# A minibinder interface on a 2Fe-2S iron-sulfur cluster binding domain-containing protein

The binder covers a surface of this 2Fe-2S iron-sulfur cluster binding domain-containing protein where a cysteine-bearing loop lies beside a helical patch of nonpolar and acidic side chains. All structures and binding effects described here are computational predictions, with no experimental measurement behind them.

Target sequence: MCEIVFIDSAGRETRVEAQDGETVMAAAVRSGIDGIVAQCGGALACGTCHCYVEQPHLDLLPPPSEEEAAMIEFVMEPAANSRLSCQILASSVVDGMRVVVPDSQH

Starting 71-residue binder: RRHIELFVMVVRRNGLSEREARRFGREVERAVEAGDERRVFRVLERVAPKMIYSESYGFLRRILERIIAER

Predicted structure:
């Protein structure tokens, strides 16, 4: 298990316990994180699981696949630390990872 | 080119067949070559009712806008 810290556009932090092998998206959705809509459930078809991952954990993650990288180009307000939360698996490596939720879903 | 292929991929992942998705991709290409922006977005309106993920609409729209801008 690990703890993920979701940060909204107002700076409010929500700490969520995620199980190993659970995606960051799944943890966000079941915990009611408003900015993670995730309609496609990780099918790489919608881009509504877009999030920003803070360092140092960003560099600890496997790099995005070619498909994830192509999708990221077209999310709302892409940045160098943009990831799709459906592609990030929870593990002890990401304990305490800070994930900023985009406000474009408001 | 690369953006058309991304459009086709997203359409296919929304439940359309490869053949149907590529047909819509070709319609987009032809409309862009003709400079017909309205026709490009009419393709999206024809795809949208067939999609299983309604939130893909905005994503596809942004791809099409990029294709138009880069012509």
């Amino acid at each position: 298990m690990c703890e993920i810290v979701f940060i909204d556009s107002a700076g409010r932090e929500t700490r969520v316990e995620a199980q190993d092998g659970e995606t960051v998206m799944a943890a966000a959705v079941r915990s009611g994180i408003d900015g993670i809509v995730a309609q496609c459930g990780g099918a790489l078809a919608c881009g509504t699981c877009h999030c920003y991952v803070e360092q140092p954990h960003l560099d600890l993650l496997p790099p995005p696949s070619e498909e994830e990288a192509a999708m990221i180009e077209f999310v709302m307000e892409p940045a160098a630390n943009s990831r799709l939360s459906c592609q990030i698996l929870a593990s002890s490596v990401v304990d305490g990872m800070r994930v900023v939720v985009p406000d474009s879903q408001h | 080119r690369r953006h058309i292929e991304l459009f086709v991929m997203v359409v296919r992942r929304n439940g359309l067949s490869e053949r149907e998705a590529r047909r819509f991709g070709r319609e987009v290409e032809r409309a862009v070559e003709a400079g017909d922006e309205r026709r490009v977005f009419r393709v999206l309106e024809r795809v949208a009712p067939k999609m299983i993920y309604s939130e893909s609409y905005g994503f596809l729209r942004r791809i099409l806008e990029r294709i138009i801008a880069e012509r």

The binder's first and fourth helices, with the loop preceding the fourth, face target residues Gln39 to Thr48 and Glu67 to Met76. Each variant carries binder substitutions and is compared with the current lead, initially the starting design.

## The Phe74 patch and the interface margins

The variant p.Val43Ile/p.Phe59Leu is expected to bind about as well as the current lead and is set aside. Binder position 43 has no lasting target contact with either residue. Leu59 keeps the phenylalanine's contacts with target Cys46, Met71 and Phe74 but misses Gly47, while binder Val10 loses target Ala45. An aromatic ring therefore seems dispensable at 59.

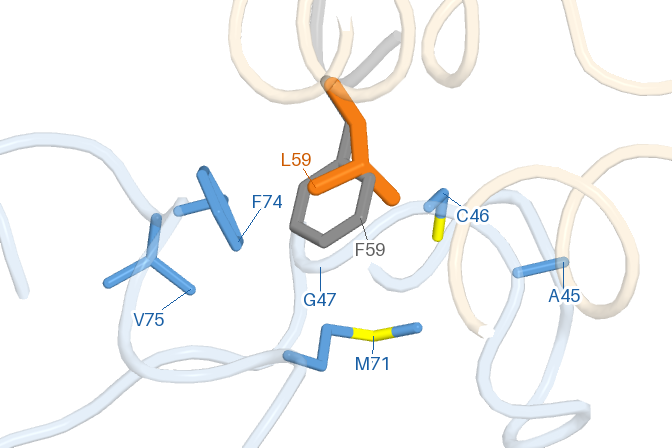
Substitution p.Phe59Leu near target Cys46, Met71 and Phe74, with the old side chain gray, the new one orange and target residues blue. The close-ups each come from a single predicted structure, whose polar contacts are dashed; some don't hold up in repeat predictions, and the text doesn't count them.

With p.Ile63Trp, the design is expected to be a weaker binder and is dropped. The isoleucine rests against target Phe74, whereas the tryptophan variant cannot be placed reliably on the target. The large indole may not fit the space beside that ring.

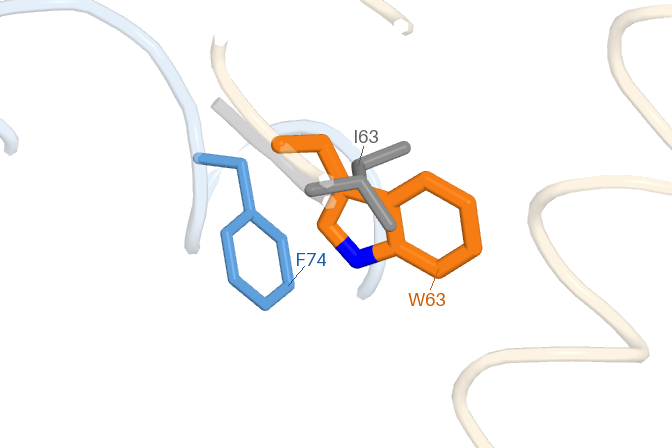
Substitution p.Ile63Trp beside target Phe74.

The pair p.Phe59Leu/p.Arg62Tyr is also expected to give a weaker binder and is discarded. Binder Arg62 donates a hydrogen bond to the target's Phe74 backbone and touches Met76; the variant's binding mode is uncertain. Since Leu59 was tolerated earlier, losing the long, flexible arginine is the likelier cause.

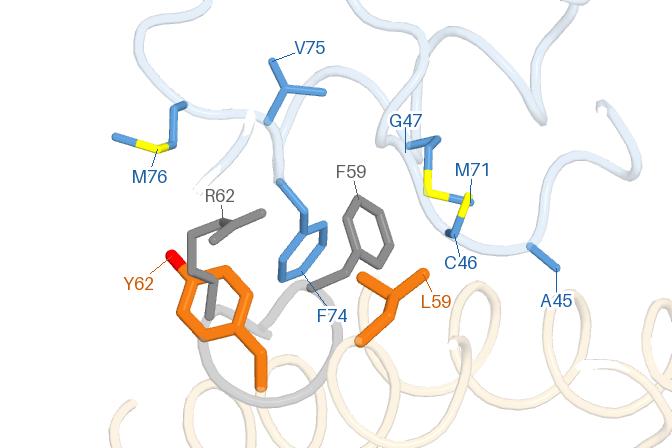
Substitutions p.Phe59Leu/p.Arg62Tyr near target Met71, Phe74 and Met76.

For p.Arg46Glu/p.Glu55Asp, expected binding is essentially unchanged, so the current lead stays. The charge reversal at binder position 46 lies outside the interface. Asp55 retains the backbone hydrogen bond to target Gln39 and the contacts with Gln39 and Thr48, and also touches His106. A shorter acid appears to serve equally well.

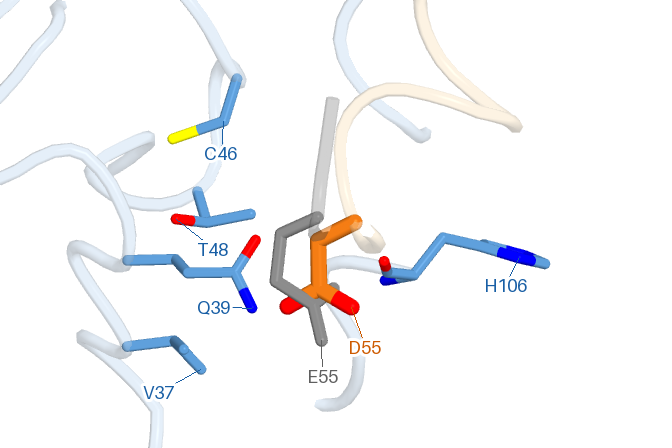
Substitution p.Glu55Asp near target Gln39, Thr48 and His106.

The variant p.Arg1Pro is expected to be a stronger binder and becomes the current lead. Neither residue at the binder's N-terminus engages the target steadily, so contacts do not explain the gain. Proline may favor the start of the first helix.

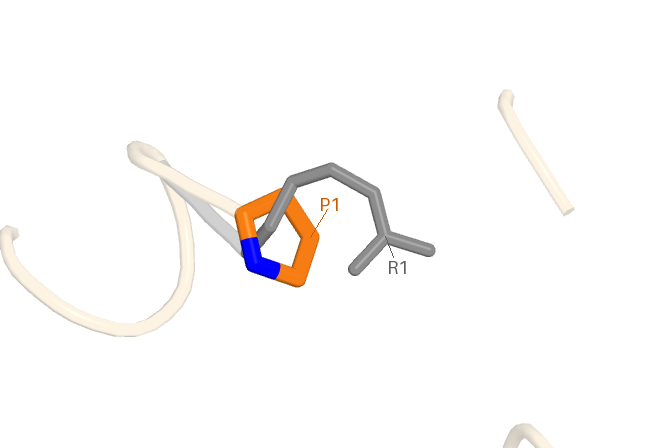
Substitution p.Arg1Pro, with no target residue close enough to be drawn.

## Around target Glu73, Met71 and Leu44

Introducing p.Arg62His/p.Arg66Lys yields what is expected to be a weaker binder, and the pair is not kept. In the current lead, Arg62 bonds to the target's Phe74 backbone, while Arg66 forms a salt bridge with target Glu73 and lies against Phe74. No dependable complex emerges for the variant. Lysine preserves charge, but neither replacement offers arginine's reach and flat guanidinium group, which may matter here.

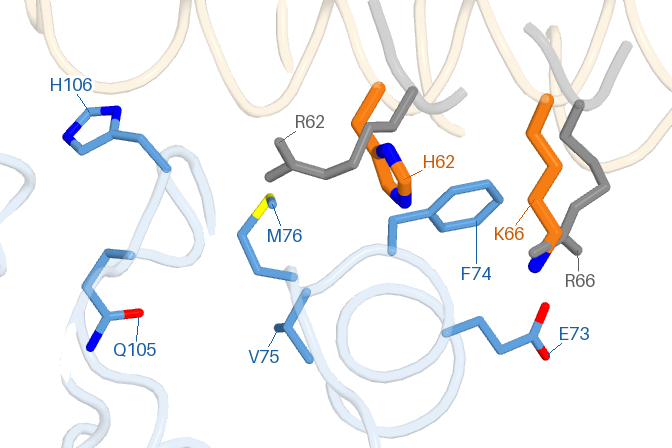
Substitutions p.Arg62His/p.Arg66Lys near target Glu73, Phe74 and Met76.

The combination p.Phe59Arg/p.Arg66Glu is expected to be a much weaker binder and is rejected. Its position on the target is unresolved, but both changes are plausible liabilities. One puts a charge where binder Phe59 meets nonpolar target Met71 and Phe74, and the other sets an acid opposite target Glu73.

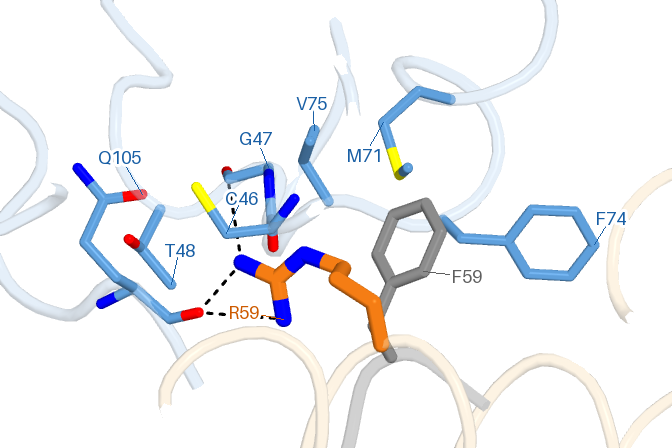
Substitution p.Phe59Arg near target Cys46, Met71 and Phe74.

A much weaker binder is likewise expected from p.Asn14Leu/p.Arg66Leu, leaving the current lead in place. Binder Asn14 only grazes target Ala45, whereas Arg66 pairs with target Glu73. Leucine can form neither side-chain hydrogen bonds nor salt bridges. The lost charge pair is a likely contributor, although the variant lacks a trustworthy model and the two effects cannot be separated.

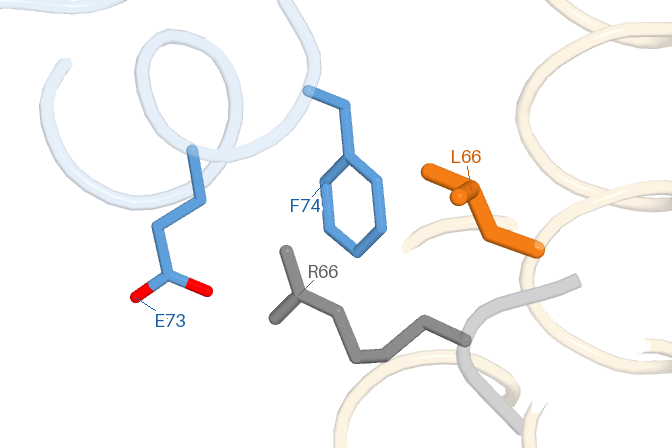
Substitution p.Arg66Leu beside target Glu73 and Phe74.

With p.Val10Leu/p.Phe59Met, the design is expected to be a stronger binder, and both substitutions are carried forward. The longer Leu10 keeps target Ala45 and reaches Met71. Met59 gives up target Cys46 and Gly47, holds Met71 and Phe74, and adds Val75. Binder Asn14 also gains a hydrogen bond to the target's Ala45 backbone. The two nonpolar side chains may fit around Met71 more closely, but neither can be credited alone.

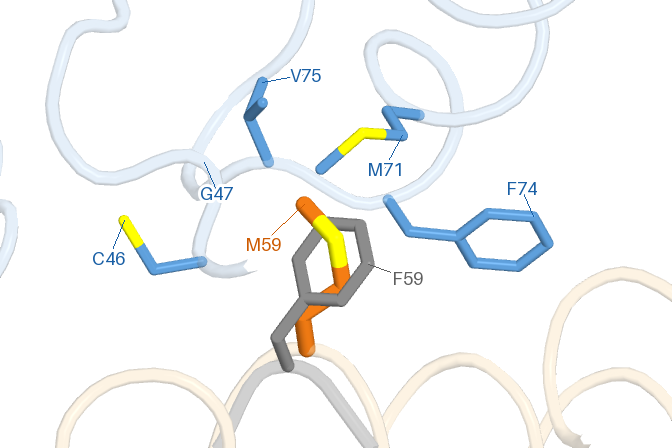
Substitution p.Phe59Met near target Met71, Phe74 and Val75.

The variant p.Arg13Ser/p.Arg66Ser is expected to be a much weaker binder and is not retained. Binder Arg13 lies along target Leu44, hydrogen-bonds to its backbone and forms a salt bridge with Glu67, while Arg66 pairs with target Glu73. The variant cannot be positioned with confidence, but short, neutral serines would presumably leave both target glutamates without these partners.

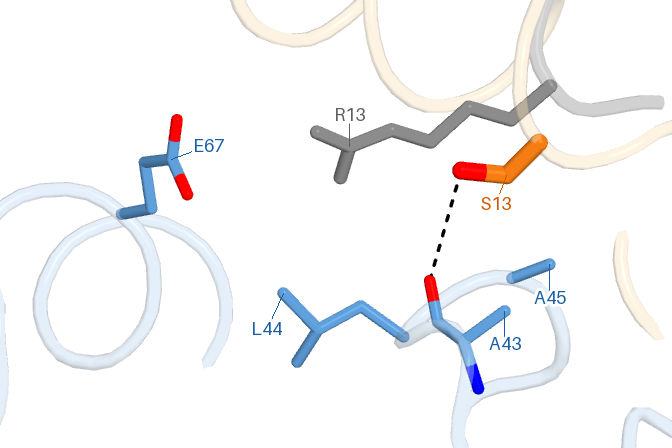
Substitution p.Arg13Ser near target Leu44, Ala45 and Glu67.

## The Gln39 loop and the target's C-terminus

Reversing a charge with p.Glu55Arg is expected to leave binding much the same, and the current lead is kept. Arg55 preserves the backbone hydrogen bond and contact with target Gln39 and additionally touches Val37 and Thr48. Because the hydrogen bond uses the binder's main chain, side-chain charge probably matters little here.

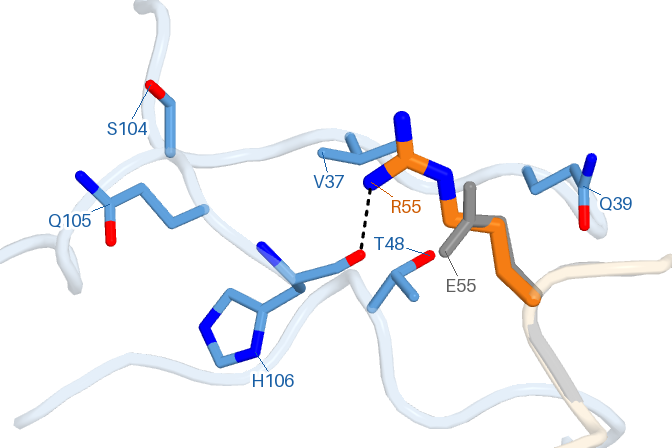
Substitution p.Glu55Arg near target Val37, Gln39 and Thr48.

From p.Tyr53Gln/p.Ser56Tyr, a much weaker binder is expected, and the pair is abandoned. Binder Tyr53 covers target Gln39, Cys40 and Ala45, and Ser56 hydrogen-bonds to the Ala45 backbone. No reliable arrangement is found for the variant. Glutamine removes a broad aromatic surface, while tyrosine at 56 may crowd the target loop; either or both could be responsible.

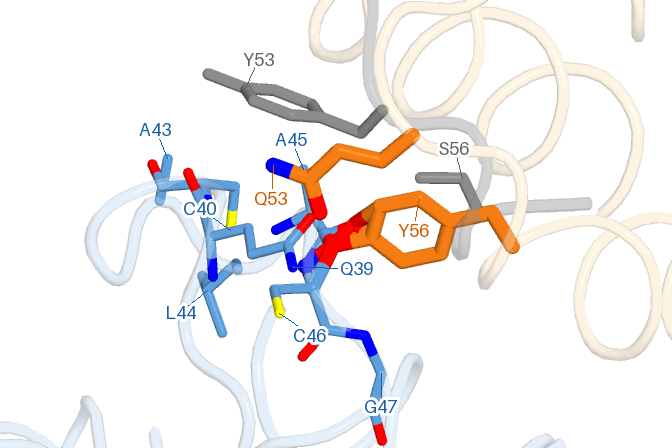
Substitutions p.Tyr53Gln/p.Ser56Tyr near target Gln39, Cys40 and Ala45.

The pair p.Glu55Asp/p.Gly58Tyr is expected to make a stronger binder and becomes the current lead. Asp55 keeps its hold on target Gln39 and touches Thr48. Tyr58 reaches target His106, where glycine made no steady contact, although binder Arg62 loses target Met76. Since Asp55 brought no gain in an earlier pairing, the tyrosine is the likelier source, perhaps through ring contact or a more stable helix, but it is never tested alone.

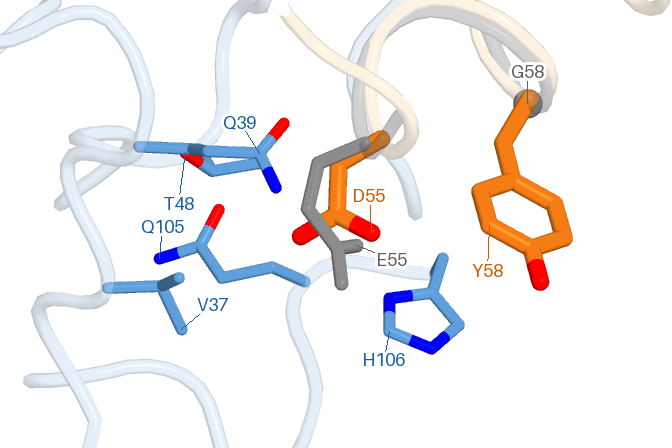
Substitutions p.Glu55Asp/p.Gly58Tyr near target Gln39, Thr48 and His106.

For p.Ser54Pro, no appreciable change in binding is expected, and serine stays. Binder Ser54 hydrogen-bonds to target Gln39 through both backbone and side chain, whereas proline merely brushes it. Proline's suitability for the start of a helix may offset the lost bonds.

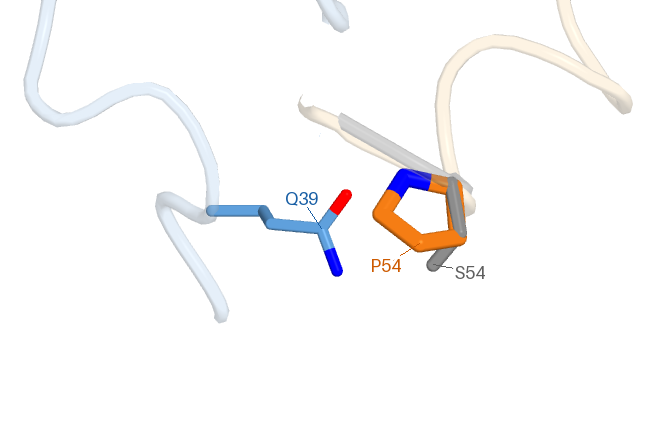
Substitution p.Ser54Pro beside target Gln39.

The variant p.Ser56Ala is expected to be a comparable binder and is not adopted. It trades the hydrogen bond to the target's Ala45 backbone for a contact with Cys46. Taken with the earlier tyrosine variant, this suggests that small size matters more than the hydroxyl.

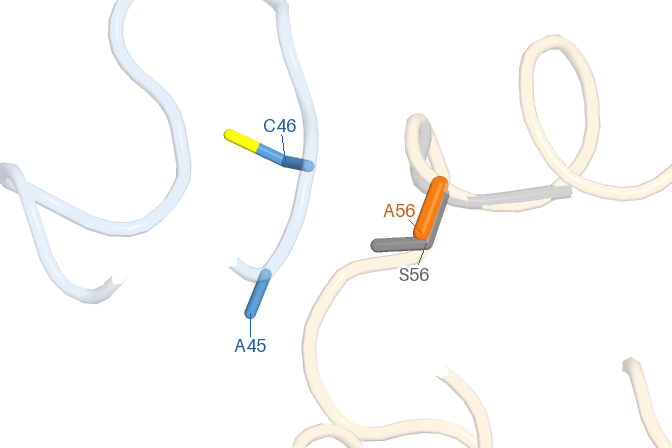
Substitution p.Ser56Ala beside target Ala45 and Cys46.

Combining p.Ser54Pro/p.Ile67Met is expected to give similar binding, so the current lead stands. Pro54 again only skims target Gln39, and binder position 67 makes no sustained contact with either side chain. Binder Arg2 loses a salt bridge with target Glu73, at no evident overall cost.

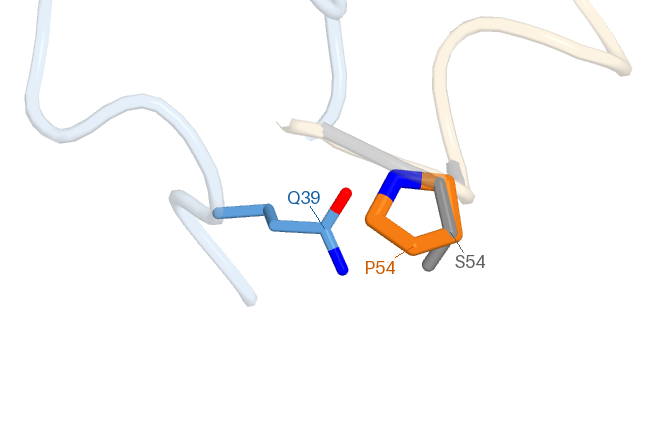
Substitution p.Ser54Pro beside target Gln39.

## The interface as a whole

The best design carries p.Arg1Pro/p.Val10Leu/p.Glu55Asp/p.Gly58Tyr/p.Phe59Met. It is expected to be a much stronger binder than the starting design, and its interface is modelled with confidence.

Final sequence: PRHIELFVMLVRRNGLSEREARRFGREVERAVEAGDERRVFRVLERVAPKMIYSDSYYMLRRILERIIAER

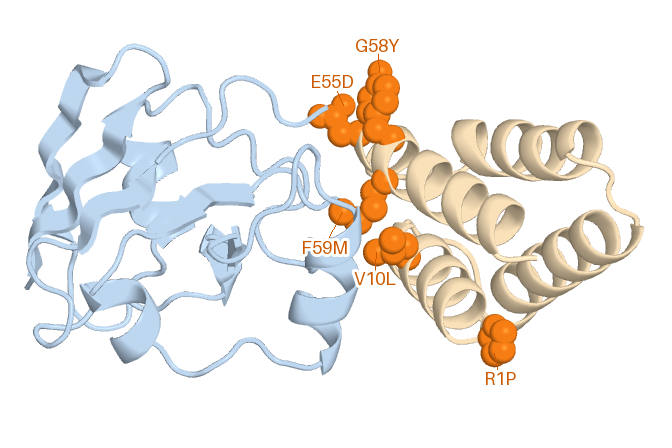
The whole final complex, with the target pale blue, the binder pale orange and side chains that differ from the start as orange spheres.

The predictions favor a close nonpolar fit around target Met71 and Phe74, supplied by binder Leu6, Leu10, Met59 and Ile63, with His3 alongside. They also favor arginine at binder positions 13, 62 and 66, where it reaches target Glu67, Glu73 and the backbone of Leu44 and Phe74. Every variant replacing one of these arginines is predicted to bind more weakly, although each carries a second substitution.

Along the target's Gln39 loop, the models favor keeping aromatic Tyr53, a small residue at binder position 56, and Asn14 near the target's Ala45 backbone. Binder positions 54 and 55 are more permissive. Tyr58 against target His106 accompanies a predicted gain, and Pro1 gives one without touching the target.

The predictions argue against tryptophan at binder position 63 and against removing the interface arginines. With less certainty, because these changes come only in pairs, they also disfavor a charge at 59, bulk at 56 and loss of the ring at 53.